The target is an ANTAR domain-containing protein from Nakamurella endophytica.

Target sequence: MRSMLSFRIRQNKPREGAALNFYATRTGVFDDRSVATGSLFAACTAMALRVDELQGRVVHLERALQSNRQIGTALGILMARELYTEEHAFDLLREASQRLNRKLADIADEVTVTGLLPHFDRPQH

Starting binder sequence: SRERLEELAAALWELFVEHYDELEPIYEQYADDIEPTIRDDVDPDAPPPDPYPGAPVTRVSIPVDEEFLAEGGLPAVLLVAIPPYN

Nothing here is measured in a laboratory: all structures and binding effects are computational predictions.

## Trial 1

What happens when the binder takes Asp40Ser in a loop and Leu78Ile in strand 3?

Prediction: The variant ranks about level with the starting design, which remains the parent. Neither can be placed reliably on the target, so there are no contacts to compare.

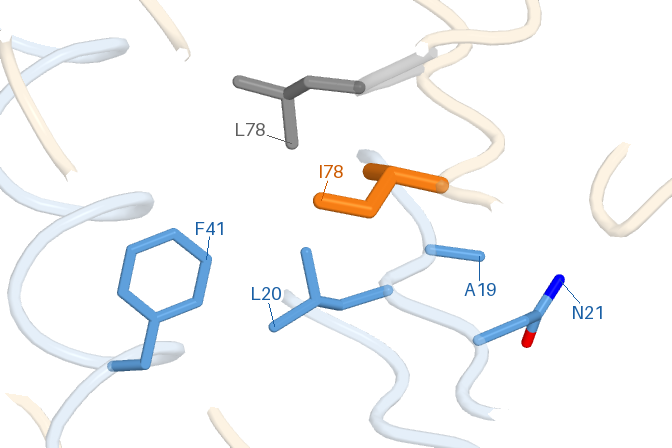
Leu78Ile near target Ala19, Leu20, Asn21 and Phe41, with the old binder overlaid on the new pose (old side chain gray, new orange, target residues blue). The close-ups each come from a single predicted structure, whose polar contacts are dashed; the text follows the consensus of the predictions, so the two can differ.

## Trial 2

How does the binder fare with Leu23Asp in helix 2 and the loop mutations Asp40Arg and Pro48Asn?

Prediction: It underperforms in silico and is dropped. Aspartate is a poor helix former and might unsettle helix 2, but neither design has a dependable pose to explain the result.

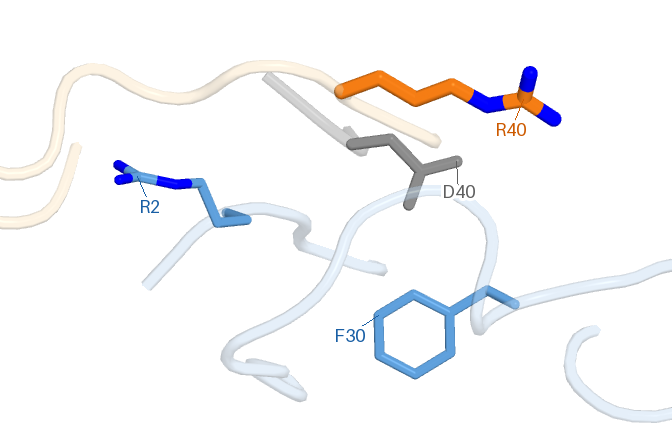
Asp40Arg, overlaid on the new pose near target Arg2 and Phe30.

## Trial 3

Do Trp13Leu in helix 1, Pro49Leu in a loop and Arg59Ile in strand 2 make a difference?

Prediction: The ranking hardly moves, and the parent stays. The variant does acquire a defined pose, with binder Leu13 against target Phe41. Binder Leu49 only grazes target Asn21 and Tyr23, and binder Ile59 just reaches that same asparagine.

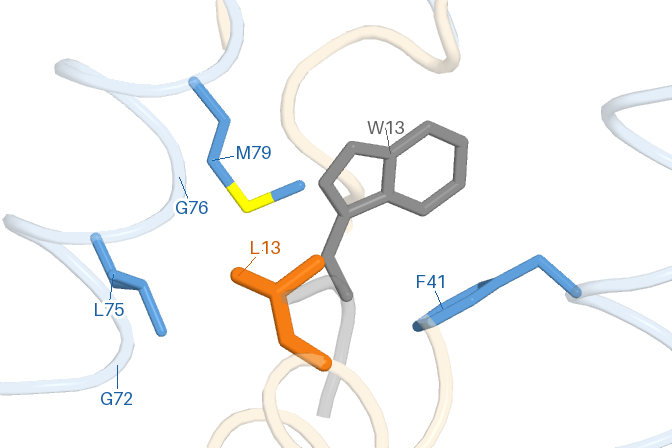
Trp13Leu, overlaid on the new pose near target Phe41, Gly72, Leu75, Gly76 and Met79.

## Trial 4

What if Phe16Met alone replaces a ring in helix 1 with a flexible side chain?

Prediction: The calculation has no real preference, so the binder keeps Phe16. Its position on the target is uncertain with either residue.

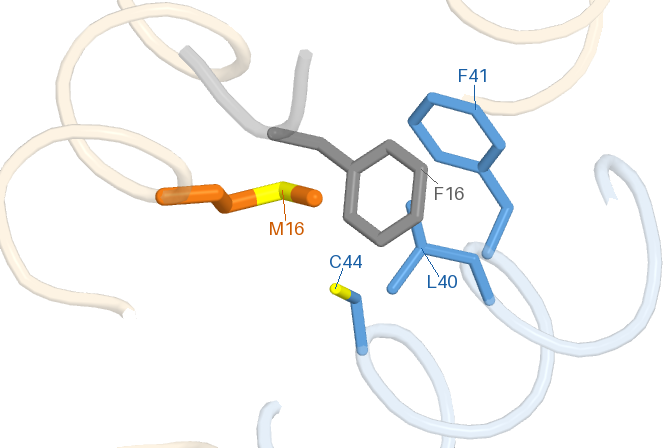
Phe16Met, overlaid on the new pose near target Leu40, Phe41 and Cys44.

## Trial 5

What comes of Phe16Tyr in helix 1, together with Glu71Gln in helix 3 and Tyr85Trp in strand 3?

Prediction: The variant ranks much like the parent and is set aside. These fairly conservative mutations leave the binder's placement unresolved.

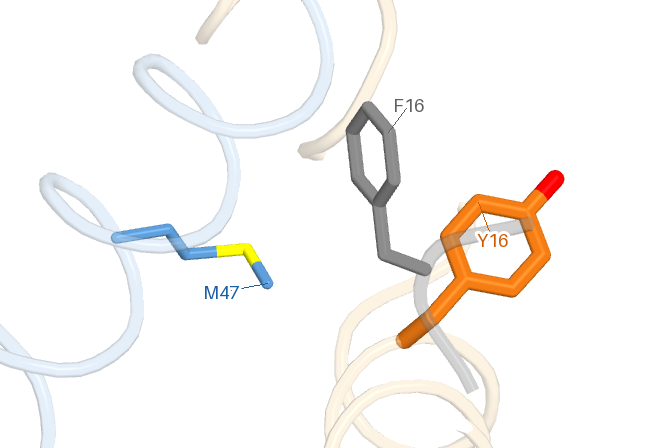
Phe16Tyr, overlaid on the new pose near target Met47.

## Trial 6

How do Leu15Phe in helix 1, Ile26Val in helix 2 and Ala76Asp in a loop affect the binder?

Prediction: The variant outperforms the parent in silico and replaces it. A defined pose emerges, in which binder Phe15 lies against target Leu65 and binder Val26 meets target Ala43 and Met47. Binder Asp76 makes no consistent contact. A broad ring and a compact branched side chain plausibly suit these nonpolar helix surfaces, although no single mutation can take the credit.

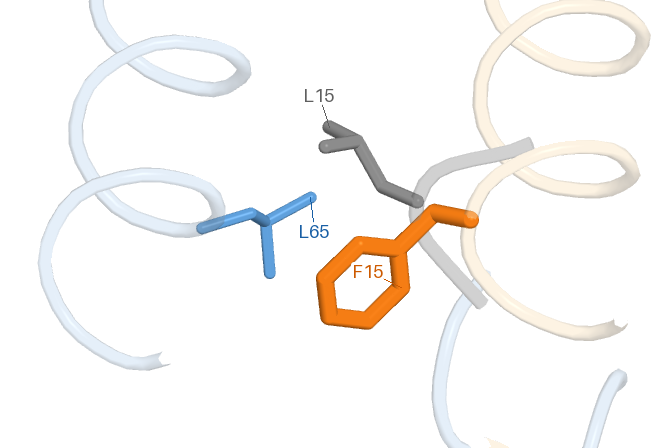
Leu15Phe, overlaid on the new pose near target Leu65.

## Trial 7

Does it matter if Arg39Val removes a positive charge from strand 1?

Prediction: The ranking is about the same, and the parent stays. Either residue forms a backbone hydrogen bond with target Met4, though valine loses arginine's packing against it. The pose shifts, trading some packing elsewhere for salt bridges to target Arg2, Arg10 and Asp52. The backbone pairing may matter more here than the side chain.

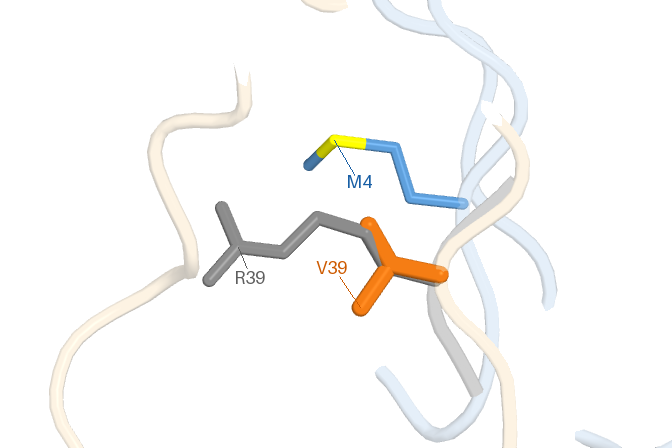
Arg39Val beside target Met4.

## Trial 8

What follows when Gly72Arg puts a long, charged side chain in helix 3?

Prediction: The mutation is favored by the calculation and is carried forward. Glycine has no lasting contact, whereas arginine rests against target Thr37 and hydrogen-bonds to it through the binder backbone. Elsewhere, binder Leu74 meets target Phe30, and binder Asp32 and Leu78 gain backbone hydrogen bonds to target Arg10 and Tyr23, respectively. With no new salt bridge, the benefit seems to come from better seating of the binder.

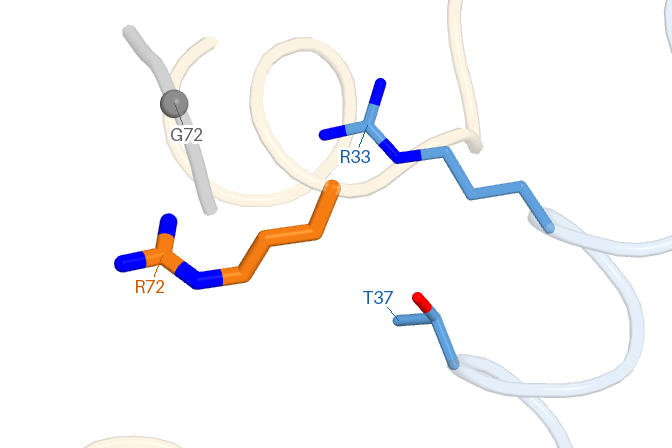
Gly72Arg, overlaid on the new pose near target Arg33 and Thr37.

## Trial 9

What is the effect of Asp76Glu in a loop combined with Pro83Asp in strand 3?

Prediction: By the model, this design is more likely to bind, and it becomes the parent. Binder Glu76 preserves the salt bridge to target Arg26. Where binder Pro83 simply leans on target Ala19, aspartate pairs with its backbone and also hydrogen-bonds to target Asn21. Binder Tyr85 gains a backbone bond with target Gly17. Proline lacks an amide hydrogen, so replacing it may let the strand pairing extend, though the two mutations are not tested separately.

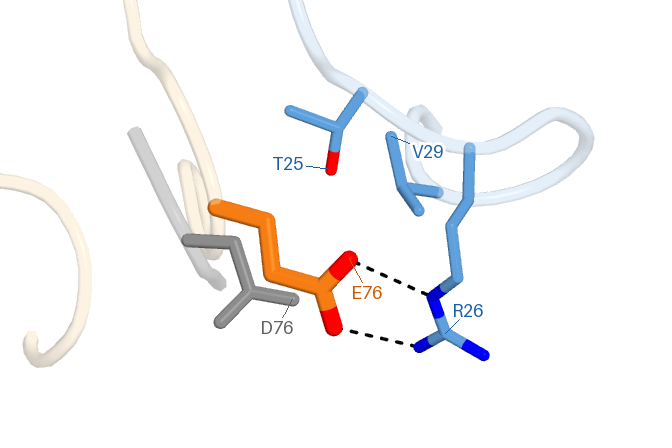
Asp76Glu beside target Thr25, Arg26 and Val29.

## Trial 10

How does the binder respond to Phe16Val in helix 1, Leu23Ala in helix 2 and Pro75Val in a loop?

Prediction: It ranks worse, so the parent is retained. Binder Phe16 covers target Leu40, Phe41 and Cys44, but valine no longer reaches Leu40. Binder Leu23 spans target Leu40 and Cys44, but alanine misses Cys44. Binder Val75 gains a backbone bond with target Tyr23 and packing on Ala24 and Thr25, where proline only skims target Val29. The pose shifts, however, and binder Arg72 loses its bond to target Thr37. Thinner coverage of the target helix may outweigh the loop's gains.

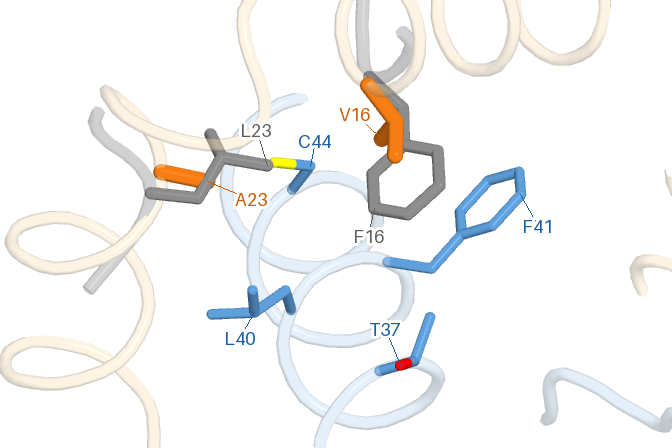
Phe16Val and Leu23Ala beside target Thr37, Leu40, Phe41 and Cys44.

## Trial 11

Where do Trp13Leu and Phe15Met in helix 1, plus Glu76Ile in a loop, leave the design?

Prediction: The combination is disfavored by the calculation and discarded. Binder position 13 still touches target Phe41, but methionine sustains none of binder Phe15's contacts with target Cys44, Met47, Leu61 and Leu65. Binder Ile76 exchanges the salt bridge to target Arg26 for contact with target Phe22, Tyr23 and Phe30. Losing the ring, the charge or both could explain the decline.

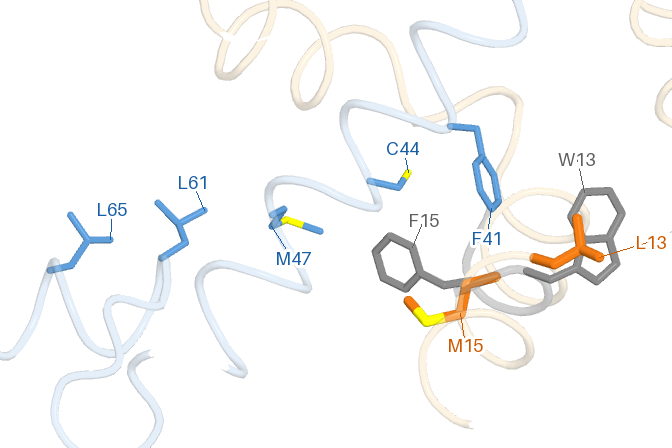
Phe15Met and Trp13Leu beside target Phe41, Cys44, Met47, Leu61 and Leu65.

## Trial 12

What happens with Phe16Leu in helix 1 and the adjacent loop mutations Gly73Thr and Leu74Met?

Prediction: The variant ranks far worse and is dropped. It no longer has a reliable pose. In the parent, Phe16 covers target Leu40, Phe41 and Cys44, while the backbone of binder Gly73 bonds to target Ser34. Binder Leu74 nestles among target Phe22, Phe30, Ser34 and Thr37. Threonine may resist a turn that glycine allows, but any of the three mutations could be responsible.

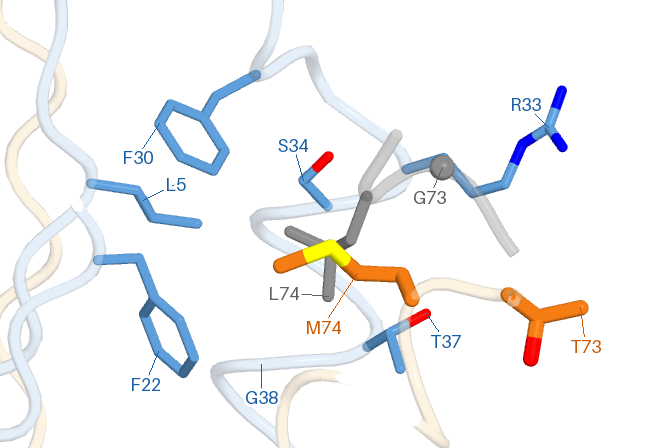
Leu74Met and Gly73Thr with target residues including Phe22, Phe30, Ser34 and Thr37.

## Trial 13

How do Trp13Tyr and His19Ile in helix 1 play out alongside Val26Tyr in helix 2?

Prediction: The design underperforms by a wide margin in silico, and the parent stands. Binder position 13 stays on target Phe41, and binder Ile19 brushes target Cys44 and Met47, where histidine has no stable partner. Binder Tyr26 keeps valine's contact with target Met47 but loses target Ala43, and binder Phe15 slips off that methionine. Tyrosine may be too bulky for this spot, though its effect is not isolated.

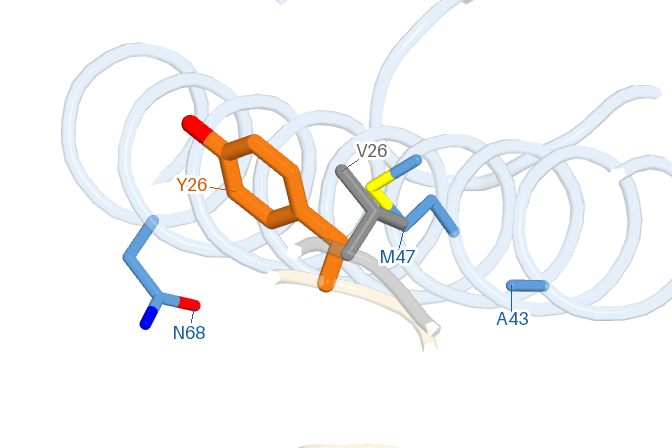
Val26Tyr beside target Ala43, Met47 and Asn68.

## Trial 14

Do the loop mutations Asp40Glu and Val42Pro change the picture?

Prediction: The result is roughly a tie, and the parent stays. Either acid at binder position 40 touches target Thr27 and bonds to the backbone of target Gly28. Proline gives up valine's backbone bond with target Arg2, but binder Asp41 forms one instead, which may compensate.

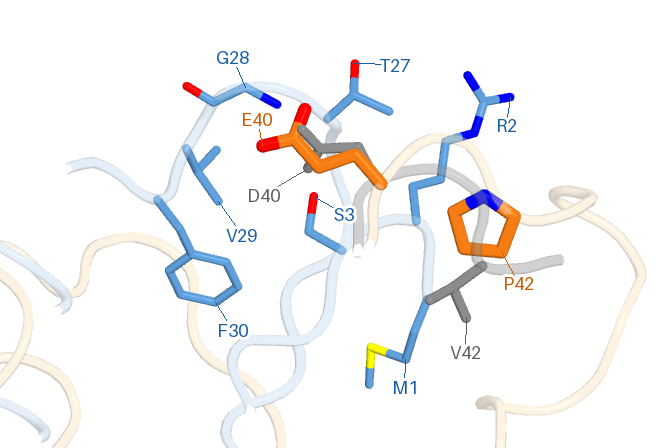
Asp40Glu and Val42Pro with target residues including Arg2, Ser3, Thr27 and Gly28.

## Trial 15

What if strand 3 takes Leu78Asp, Ala81Val and Pro84Val together?

Prediction: This design ranks better and becomes the parent. Local contacts change little: binder position 78 still pairs with target Tyr23 and touches target Thr25, and binder position 81 still pairs with target Asn21. Binder Val84, like proline, only skims the target. Farther away, binder Leu8, Glu22 and Tyr30 gain packing on target Ala48, Leu65 and Ala43, respectively, while some contacts with target Met1, Ser3 and Thr27 lapse. Valines may steady the strand, but the contacts give no clear explanation.

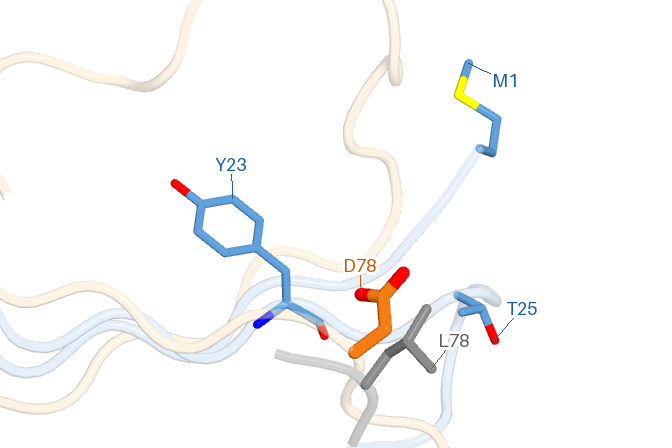
Leu78Asp beside target Met1, Tyr23 and Thr25.

## Trial 16

How does Phe16Trp in helix 1 fare with Val80Glu and Ile82Phe in strand 3?

Prediction: The model finds this variant less likely to bind, so it is not kept. Binder Trp16 retains target Phe41 and reaches target Leu20 and Cys44, but leaves Leu40. Binder Glu80 loses valine's contact with target Phe22, and binder position 82 remains marginal. Binder Leu8, Phe15 and Glu22 also lose some packing. The larger ring may displace helix 1, and a carboxylate probably suits the target's phenylalanine poorly.

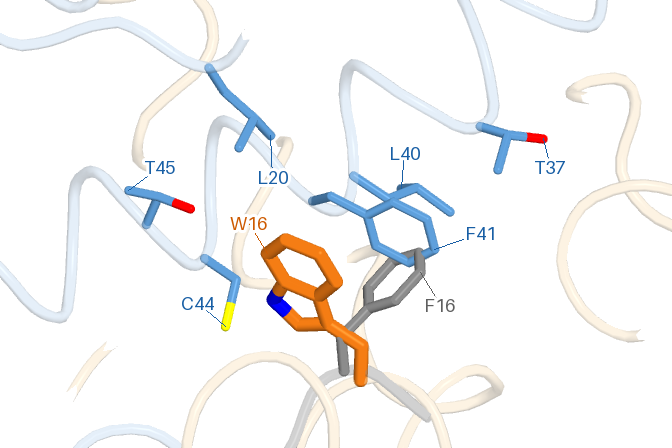
Phe16Trp with target residues including Leu20, Leu40, Phe41 and Cys44.

## Trial 17

What results from Val42Ile in a loop, Ile62Val in strand 2 and Val80Ser in strand 3?

Prediction: The calculation rates the two designs about equally, and the parent remains. Binder Ile42 keeps the backbone pairing with target Arg2 and adds contact with target Met1 and Tyr23. Binder positions 62 and 80 still meet target Phe41 and Phe22, respectively. Binder Asp41 gains a salt bridge to target Arg2, but binder Phe15 loses target Leu61, Glu62 and Leu65, so gains and losses may cancel.

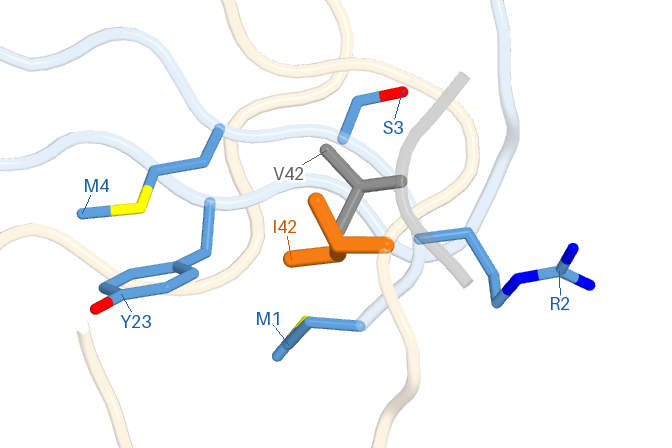
Val42Ile beside target Met1, Arg2, Ser3, Met4 and Tyr23.

## Trial 18

What do Leu5His in helix 1 and Tyr20Leu in the following loop do?

Prediction: The ranking is essentially unchanged, and neither mutation is adopted. Binder position 5 has no regular target partner before or after. Leucine at binder position 20 only grazes target Leu40, which tyrosine rests against. New packing by binder Phe16 and Ile82 may offset losses such as the salt bridge from binder Asp33 to target Arg50.

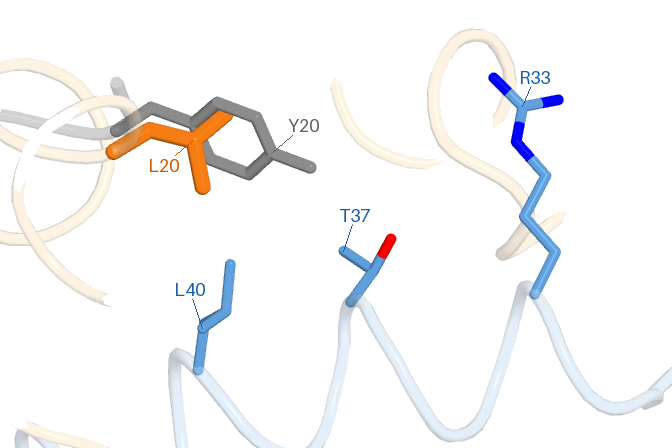
Tyr20Leu beside target Arg33, Thr37 and Leu40.

## Trial 19

How does the binder do with Pro36Gly in strand 1 and Val42Thr in a loop?

Prediction: It performs about as well as the parent in silico and does not replace it. Proline lies against target Phe7 and Val35, whereas glycine scarcely reaches target Ser6 and Phe7. Threonine preserves the backbone pairing with target Arg2 and adds a hydrogen bond to it, while binder Glu76 loses its bonds to target Thr25. The contacts do not show why these losses cost so little.

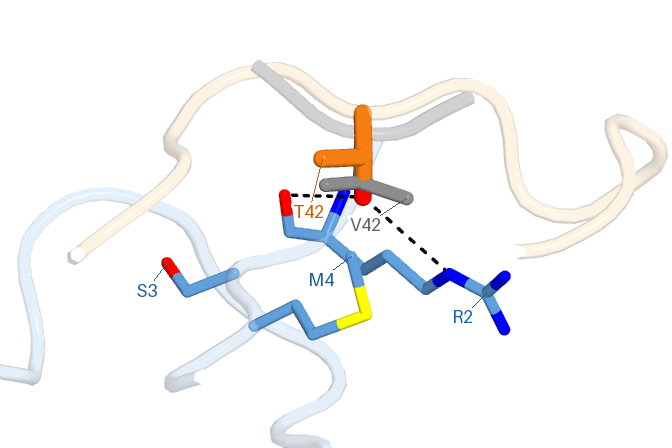
Val42Thr beside target Arg2, Ser3 and Met4.

## The final design and its lessons

The best design comes from trial 15. It ranks far better than the start and has a confidently predicted interface. It carries Leu15Phe, Ile26Val, Gly72Arg, Ala76Glu (by way of aspartate), Leu78Asp, Ala81Val, Pro83Asp and Pro84Val.

Final binder sequence: SRERLEELAAALWEFFVEHYDELEPVYEQYADDIEPTIRDDVDPDAPPPDPYPGAPVTRVSIPVDEEFLAERGLPEVDLVVIDVYN

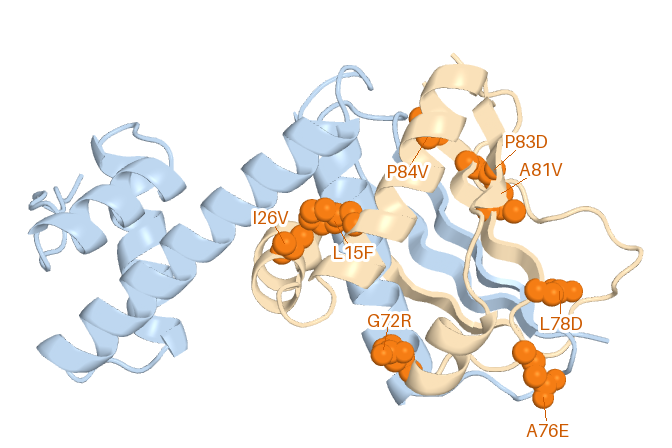
The final complex, with the target pale blue, the binder pale orange and side chains that differ from the start as orange spheres.

The predictions favor nonpolar cover for the target's helical surface around Leu40, Phe41, Cys44, Met47 and Leu65. On the binder, that means phenylalanines at 15 and 16, leucine at 23 and a compact valine at 26. They also favor backbone pairing along two target strands: binder strand 1 with target Met4 to Arg10, and binder strand 3, free of prolines at 83 and 84, with target Gly17 to Tyr23. Binder Arg72, Gly73 and Leu74 fit around target Ser34 and Thr37, while acidic residues at binder positions 22, 33, 35 and 76 meet target Arg69, Arg50, Arg10 and Arg26, respectively.

Binder positions 39, 40 and 42 appear tolerant. The calculation disfavors combinations that resize the docked binder's Phe16, shrink Leu23, remove the Phe15 ring and Glu76 charge, put a large ring at 26, place a charge at 80 or alter Gly73 and Leu74. Because those mutations come in groups, each individual warning remains an inference.